Mutations in a nanobody designed against a Sphingomonas DUF2147 protein

Target, a DUF2147 domain-containing protein from Sphingomonas: MPAMVVAYLFALAAQAAAPGIEGRWANPKRSVVMVIAPCGAQLCGTVEEASDKAKADARKGTAQLVGSQLLTEVRPVASGRWQGKLFVPDKRMRVTAKLQLTDAGQLKVSGCALGKSLCKTQVWTRQ

Starting nanobody binder, numbered sequentially along its chain: QVQLQESGGGLVQAGGSLRLSCAASGFISSIGMVGWYRQAPGKEREFVAAILPRGFTLYADSVKGRFTISRDNAKNTVYLQMNSLKPEDTAVYYCAADKTGSLNSPSYWGQGTQVTVSS

This is the structural model for those sequences.
Amino acid sequence: MPAMVVAYLFALAAQAAAPGIEGRWANPKRSVVMVIAPCGAQLCGTVEEASDKAKADARKGTAQLVGSQLLTEVRPVASGRWQGKLFVPDKRMRVTAKLQLTDAGQLKVSGCALGKSLCKTQVWTRQ
Amino acid sequence: QVQLQESGGGLVQAGGSLRLSCAASGFISSIGMVGWYRQAPGKEREFVAAILPRGFTLYADSVKGRFTISRDNAKNTVYLQMNSLKPEDTAVYYCAADKTGSLNSPSYWGQGTQVTVSS
């Protein structure tokens, strides 16, 4: 095989390995599916699907849960870690979001108040 | 800026199909979403479907399973395939886009195309 074919394959592999946390994720109750995808220069998490109960609970903070951006301004801050803003509709709260992709391929999503000192974590599963 | 031009609307019998097209001029590769909205007479405009970067799609409950949104990057065009049409789908359909992915207040709008579904 010519060396040009090998270089071409490396370029394709590098491009395919970039995203890390992009994709579909289900919350622990599997009542919400969120898509993490580019939104300008950063990443956002948008609700793709939700159960009727999740929609009802969320009406305190949003009239339409499907299409809501639960995560905004998500950017990398270290290897395997991201930070952004998290919207919690049922509590009408916006907090700092910390995200970590585990070795097992799960996504730890932490909502943190008071400059990251009070955090609650959920583990989301890739779909 | 981004300009959006819809086409493909018309009159169709219930159970029929139509394909809407939204041709974009300008940058859609940096756009956080391109989507379809509709407004029936006397009703508020409502979300129908959207496509996000990396090809992820979202649908309103009322159209899920019947409508399919897709994108042809070579033609800079987004399509809405509408199958199993019902009289309740009668509306003006708008293409919209937003750089940050907001579905609530898209920044760019087309002029609309009429879809009429007769019983």

All structures and effects on binding here are computed estimates, not measurements.

Trial 1. Is binding to the target diminished in the binder's Gly101Ala variant?

Prediction: Yes, greatly. Gly101, in CDR3, only grazes target Gln69, yet with alanine no reliable complex is modelled. The loop may need a backbone shape that favors glycine, or lack room for a methyl group. The starting design stays.

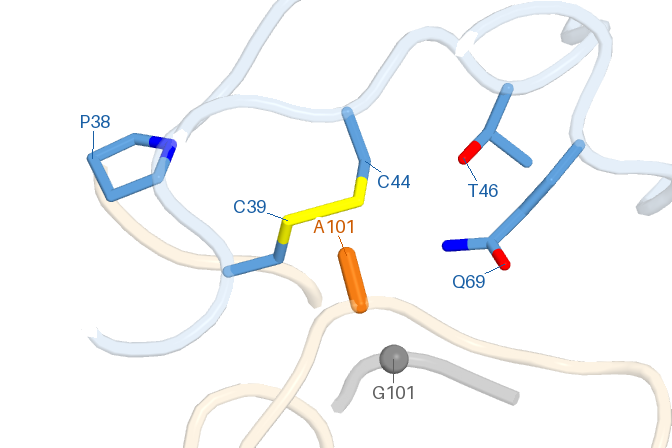
Gly101Ala, with the old side chain gray, the new one orange, and target Pro38, Cys39, Cys44, Thr46 and Gln69 blue. The close-ups each come from a single predicted structure, whose polar contacts are dashed; a bond that most other predictions lack is treated as absent in the text.

Trial 2. Does the binder bind the target better with Tyr59Asp?

Prediction: No, far worse. Tyr59, in CDR2, brushes target Val66, and the variant has no clear placement. So light a contact hardly explains the loss; the ring may support the nanobody's own fold. Tyrosine is retained.

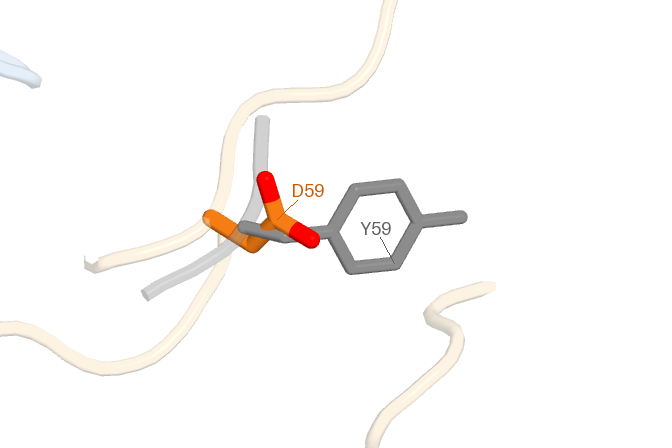
Tyr59Asp, with no target residue near enough to draw.

Trial 3. What binding outcome is expected for Leu58Phe relative to the best design so far?

Prediction: Likely much impaired. Leu58, in CDR2, rests against target Thr46 and Glu48, whereas phenylalanine leaves the docking uncertain. A rigid ring may be too bulky here, and leucine stays.

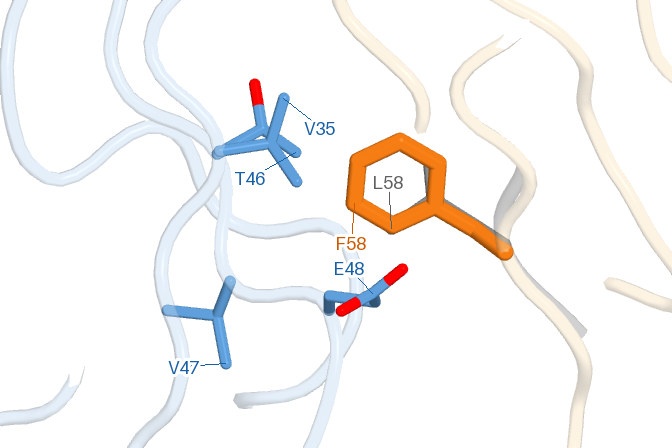
Leu58Phe beside target Val35, Thr46, Val47 and Glu48.

Trial 4. What is the verdict on Ser30Gln, Arg54Ile and Phe56Asn together?

Prediction: Strongly detrimental. Ser30, in CDR1, only skims target Gly40. In CDR2, Arg54 forms a salt bridge with target Glu22 and leans on Pro38, while Phe56 covers target Gly23, Arg24, Val35 and Ala37. The variant yields no convincing complex, plausibly through losing both charge and ring, though the effects cannot be separated. None is kept.

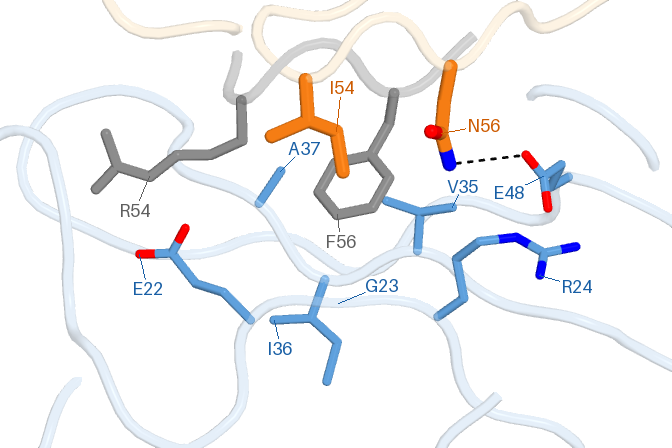
Phe56Asn and Arg54Ile near target Glu22, Gly23, Arg24, Val35 and Ala37.

Trial 5. Does Phe56Tyr diminish binding?

Prediction: No, it enhances it. The ring still lies on target Arg24, Val35 and Ala37, though the Gly23 contact drops out. The hydroxyl may suit this patch's polar edge, but no new hydrogen bond appears to explain the gain. This becomes the best design so far.

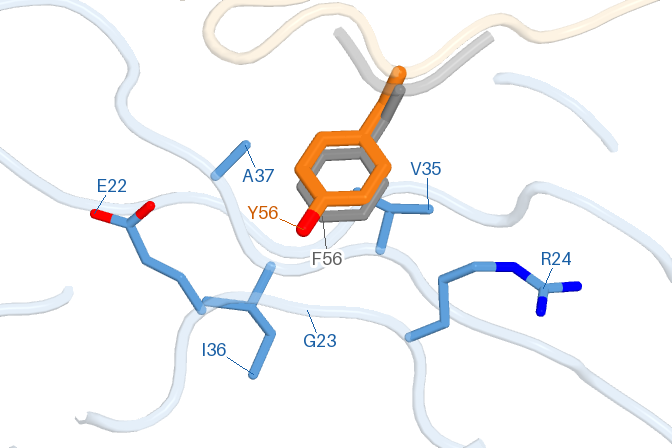
Phe56Tyr beside target Gly23, Arg24, Val35 and Ala37.

Trial 6. Is binding better with Arg54Gly?

Prediction: No, much worse. Glycine removes the side chain that paired with target Glu22 and lay against Pro38, and the binder finds no dependable position. Those contacts probably anchor CDR2. Arginine stays.

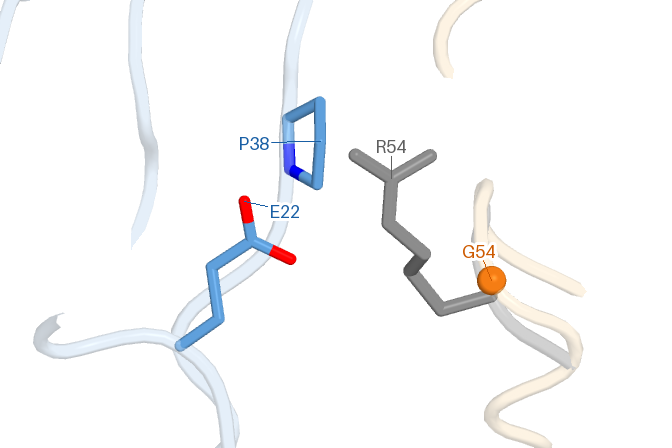
Arg54Gly with target Glu22 and Pro38.

Trial 7. How are Leu58Ile, Lys99His and Thr100Glu together expected to compare with the best design so far?

Prediction: Binding likely improves. Ile58 preserves leucine's packing against target Thr46 and Glu48. In CDR3, His99 keeps lysine's backbone-to-backbone hydrogen bond with target Gly40, while Glu100 trades threonine's backbone hydrogen bond to target Gln69 for glancing contacts with Cys39, Cys44 and Gln69. These contacts do not explain the gain, and no single mutation can be credited. All three are carried forward.

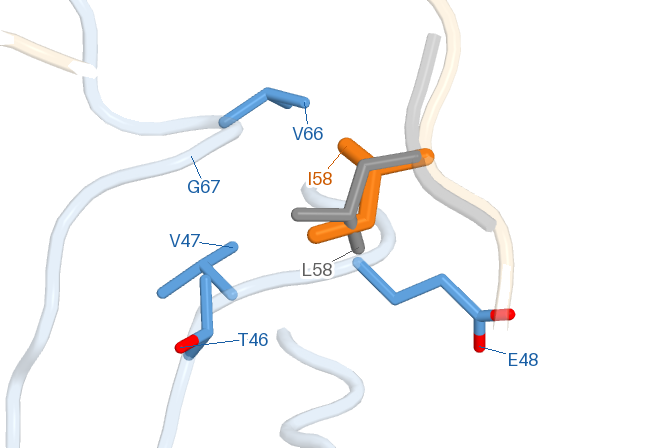
Leu58Ile beside target Thr46, Val47, Glu48, Val66 and Gly67.

Trial 8. What is the verdict on combining Pro53Phe, Tyr56Leu and Gly101Thr?

Prediction: Highly detrimental. In the best design so far, CDR2's Pro53 meets target Pro38, Tyr56 covers target Gly23, Arg24, Val35 and Ala37, and the Gly101 backbone hydrogen-bonds to target Gln69. The variant cannot be placed with confidence and is dropped. Replacing proline and glycine could reshape two loops, and leucine lacks tyrosine's flat face.

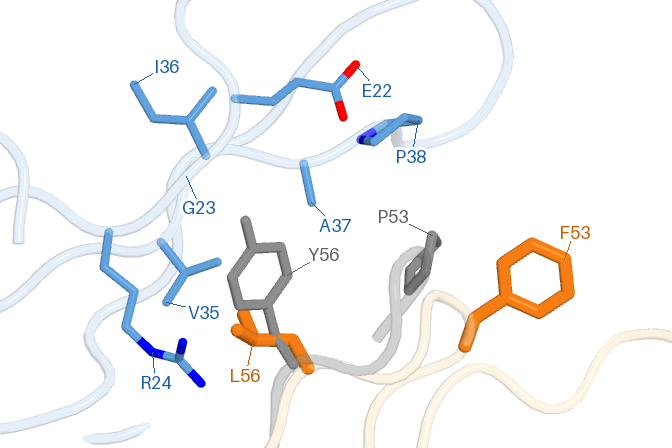
Tyr56Leu and Pro53Phe near target Gly23, Arg24, Val35, Ala37 and Pro38.

Trial 9. Is binding diminished in the Tyr56Gly variant?

Prediction: Yes, severely. Without the ring over target Gly23, Arg24, Val35 and Ala37, no well-defined complex emerges. This single mutation suggests that the ring's packing matters in itself. Tyrosine remains.

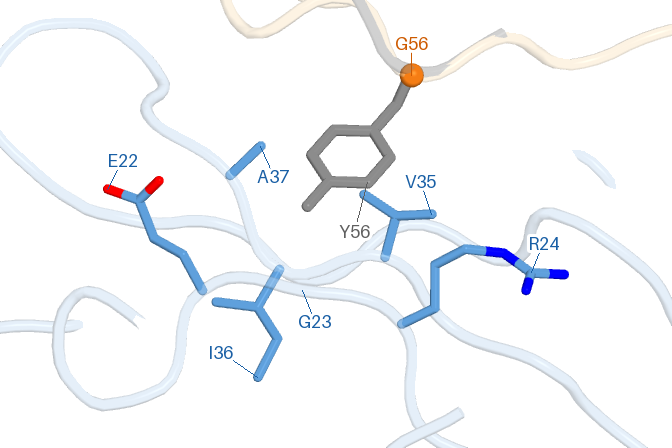
Tyr56Gly laid onto the earlier design's pose, with target Gly23, Arg24, Val35 and Ala37.

Trial 10. Does the binder bind better with Leu52Phe, Arg54Glu and Asn104Leu?

Prediction: No, far worse. Leu52, in CDR2, lightly touches target Val35 and Thr46, and Asn104, in CDR3, grazes target Ser68. Glutamate at binder position 54 would face target Glu22 with a like charge instead of a salt bridge. That could explain the uncertain docking, although the other mutations may contribute. All three are discarded.

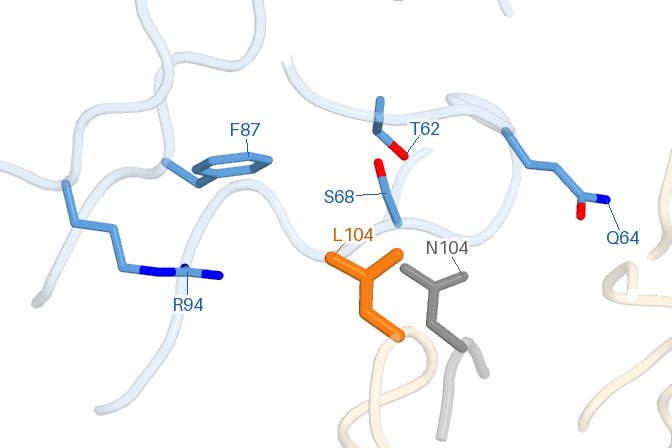
Asn104Leu among target Thr62, Gln64, Ser68, Phe87 and Arg94.

Trial 11. What outcome is expected for Gly32Ser relative to the best design so far?

Prediction: Likely improved binding. In CDR1, glycine just reaches target Pro38, and serine brushes Gly40 as well. Elsewhere, binder Met33, Phe47 and Leu52 gain packing against target Cys39, Val66 and Val35 respectively, while His99 loses its backbone bond to target Gly40. The small side chain may help by settling the binder into a snugger position. Ser32 is carried forward.

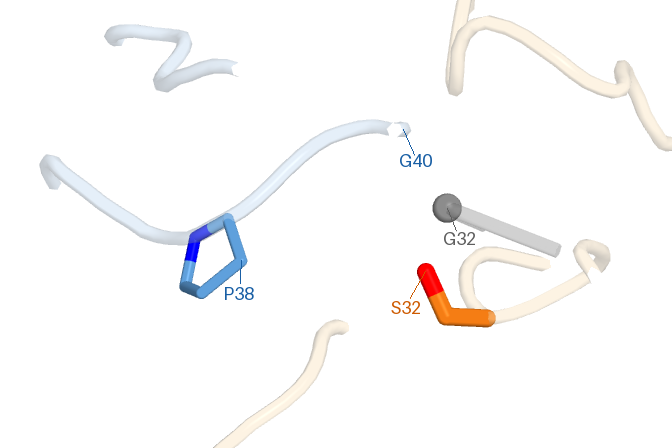
Gly32Ser near target Pro38 and Gly40, with the old binder laid onto the new pose.

Trial 12. What is the verdict on Ile28Tyr, Thr57His and Ile58Tyr together?

Prediction: Very detrimental. Ile28, in CDR1, has no consistent target contact, Thr57, in CDR2, skims target Glu48, and Ile58 sits against target Thr46 and Glu48. The variant has no credible placement and is set aside. Crowding by a ring at position 58 would fit trial 3, though it is not isolated here.

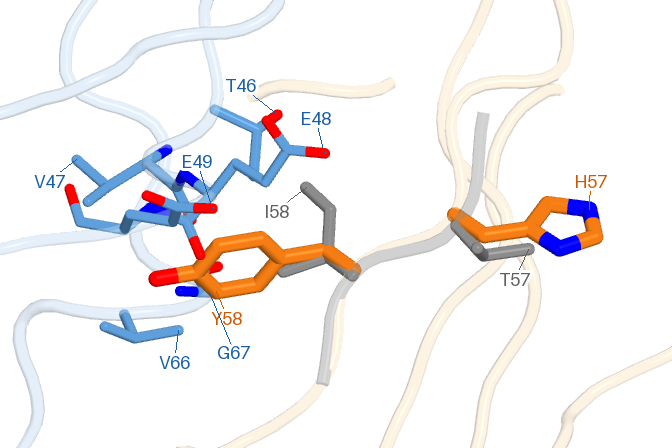
Ile58Tyr and Thr57His laid onto the earlier design's pose, near target Thr46, Val47, Glu48 and Glu49.

Trial 13. Does Pro53Ile diminish binding?

Prediction: Yes, greatly. Isoleucine still meets target Pro38, but other contacts shift. Binder Ser32 gains packing with target Cys39 and a hydrogen bond to the Gly40 backbone, and binder Tyr56 regains target Ala37. However, binder Met33 loses target Cys39, and framework Phe47 loses its backbone hydrogen bond to target Gln64 and its packing against Val66. Proline's rigidity may keep the wider interface aligned, and it stays.

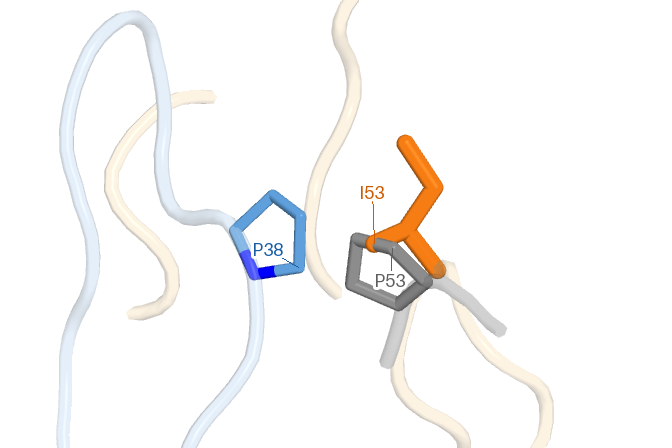
Pro53Ile beside target Pro38.

Trial 14. Is binding better with Ile28Phe, Gly101Phe and Leu103Pro?

Prediction: No, much worse. Ile28 makes no lasting contact, but the CDR3 backbone hydrogen-bonds to target Gln69 at both Gly101 and Leu103, and the leucine also packs against it. No trustworthy complex is modelled for the variant. Bulk at 101 and proline's constrained backbone at 103 could each distort the loop. None is kept.

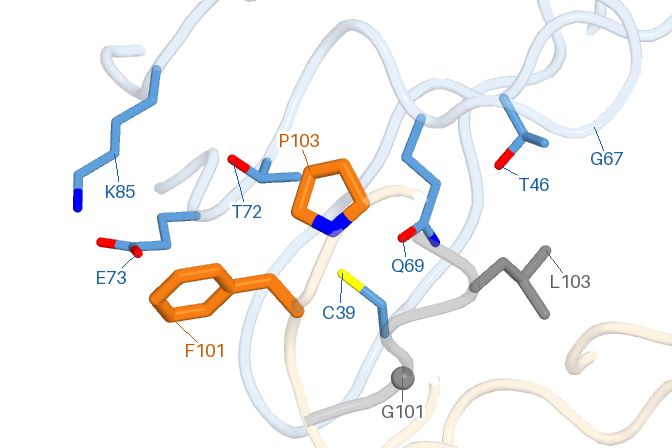
Gly101Phe and Leu103Pro laid onto the earlier design's pose, near target Cys39, Thr46, Gly67 and Gln69.

Trial 15. How is Arg54Lys expected to compare with the best design so far?

Prediction: Binding is likely impaired. Lysine keeps the salt bridge to target Glu22 but loses the packing against Pro38. The setback is smaller than with glycine, suggesting that charge does part of the work and arginine's broad, flat end adds to it. Arginine is retained.

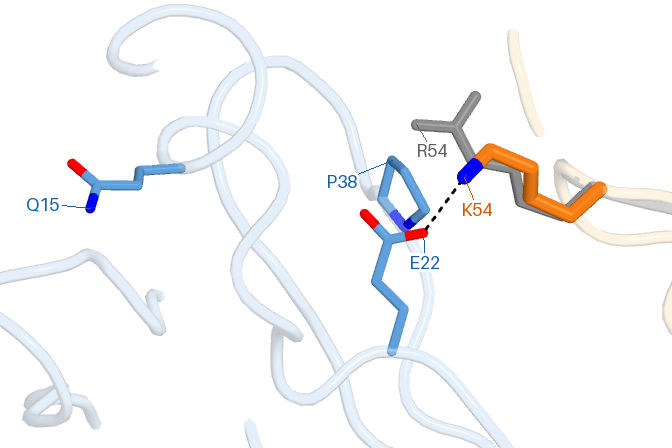
Arg54Lys with target Gln15, Glu22 and Pro38.

Trial 16. What is the verdict on Tyr56Arg?

Prediction: Strongly detrimental. Tyr56 lies on target Arg24 and Val35, and arginine leaves the complex poorly defined. It removes the aromatic ring and probably brings a repelling charge beside target Arg24. Tyrosine stays.

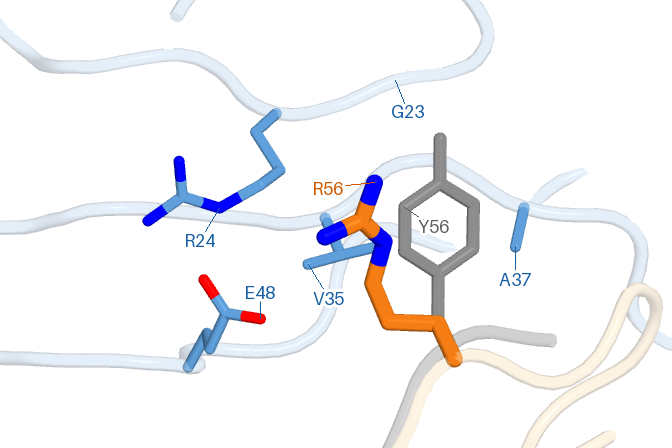
Tyr56Arg beside target Gly23, Arg24, Val35, Ala37 and Glu48.

The best design overall carries Gly32Ser, Phe56Tyr, Leu58Ile, Lys99His and Thr100Glu. Its interface is confidently modelled, and it is predicted to bind far better than the start.

Final sequence: QVQLQESGGGLVQAGGSLRLSCAASGFISSISMVGWYRQAPGKEREFVAAILPRGYTIYADSVKGRFTISRDNAKNTVYLQMNSLKPEDTAVYYCAADHEGSLNSPSYWGQGTQVTVSS

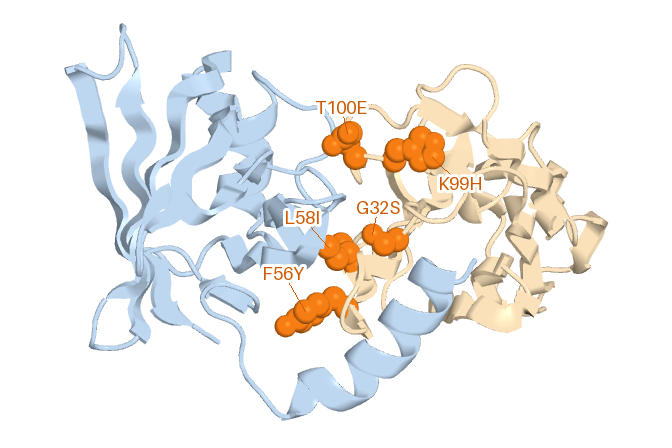
The final complex, with the target pale blue, the binder pale orange and side chains that differ from the start as orange spheres.

Against this target, the predictions favor a CDR2 with proline at 53 against target Pro38 and arginine at 54 reaching target Glu22 and Pro38. They prefer an aromatic ring at 56, ideally tyrosine, over target Arg24 and Val35, and a branched aliphatic side chain at 58 against target Thr46 and Glu48. Serine is preferred to glycine at CDR1 position 32. In CDR3, glycine is favored at 101, where it joins Leu103 and Asn104 in hydrogen bonding to target Gln69.

Further modelled support, untested by mutation, comes from binder Met33 on target Cys39, Phe47 on target Gln64, Val66 and Gly67, Asn73 on target Tyr8, and Asp61 in a salt bridge with target Lys55.

The predictions disfavor enlarging binder Gly101, swapping Pro53 for isoleucine, replacing Arg54 even with lysine, removing the ring at 56, adding one at 58, or putting aspartate in place of Tyr59.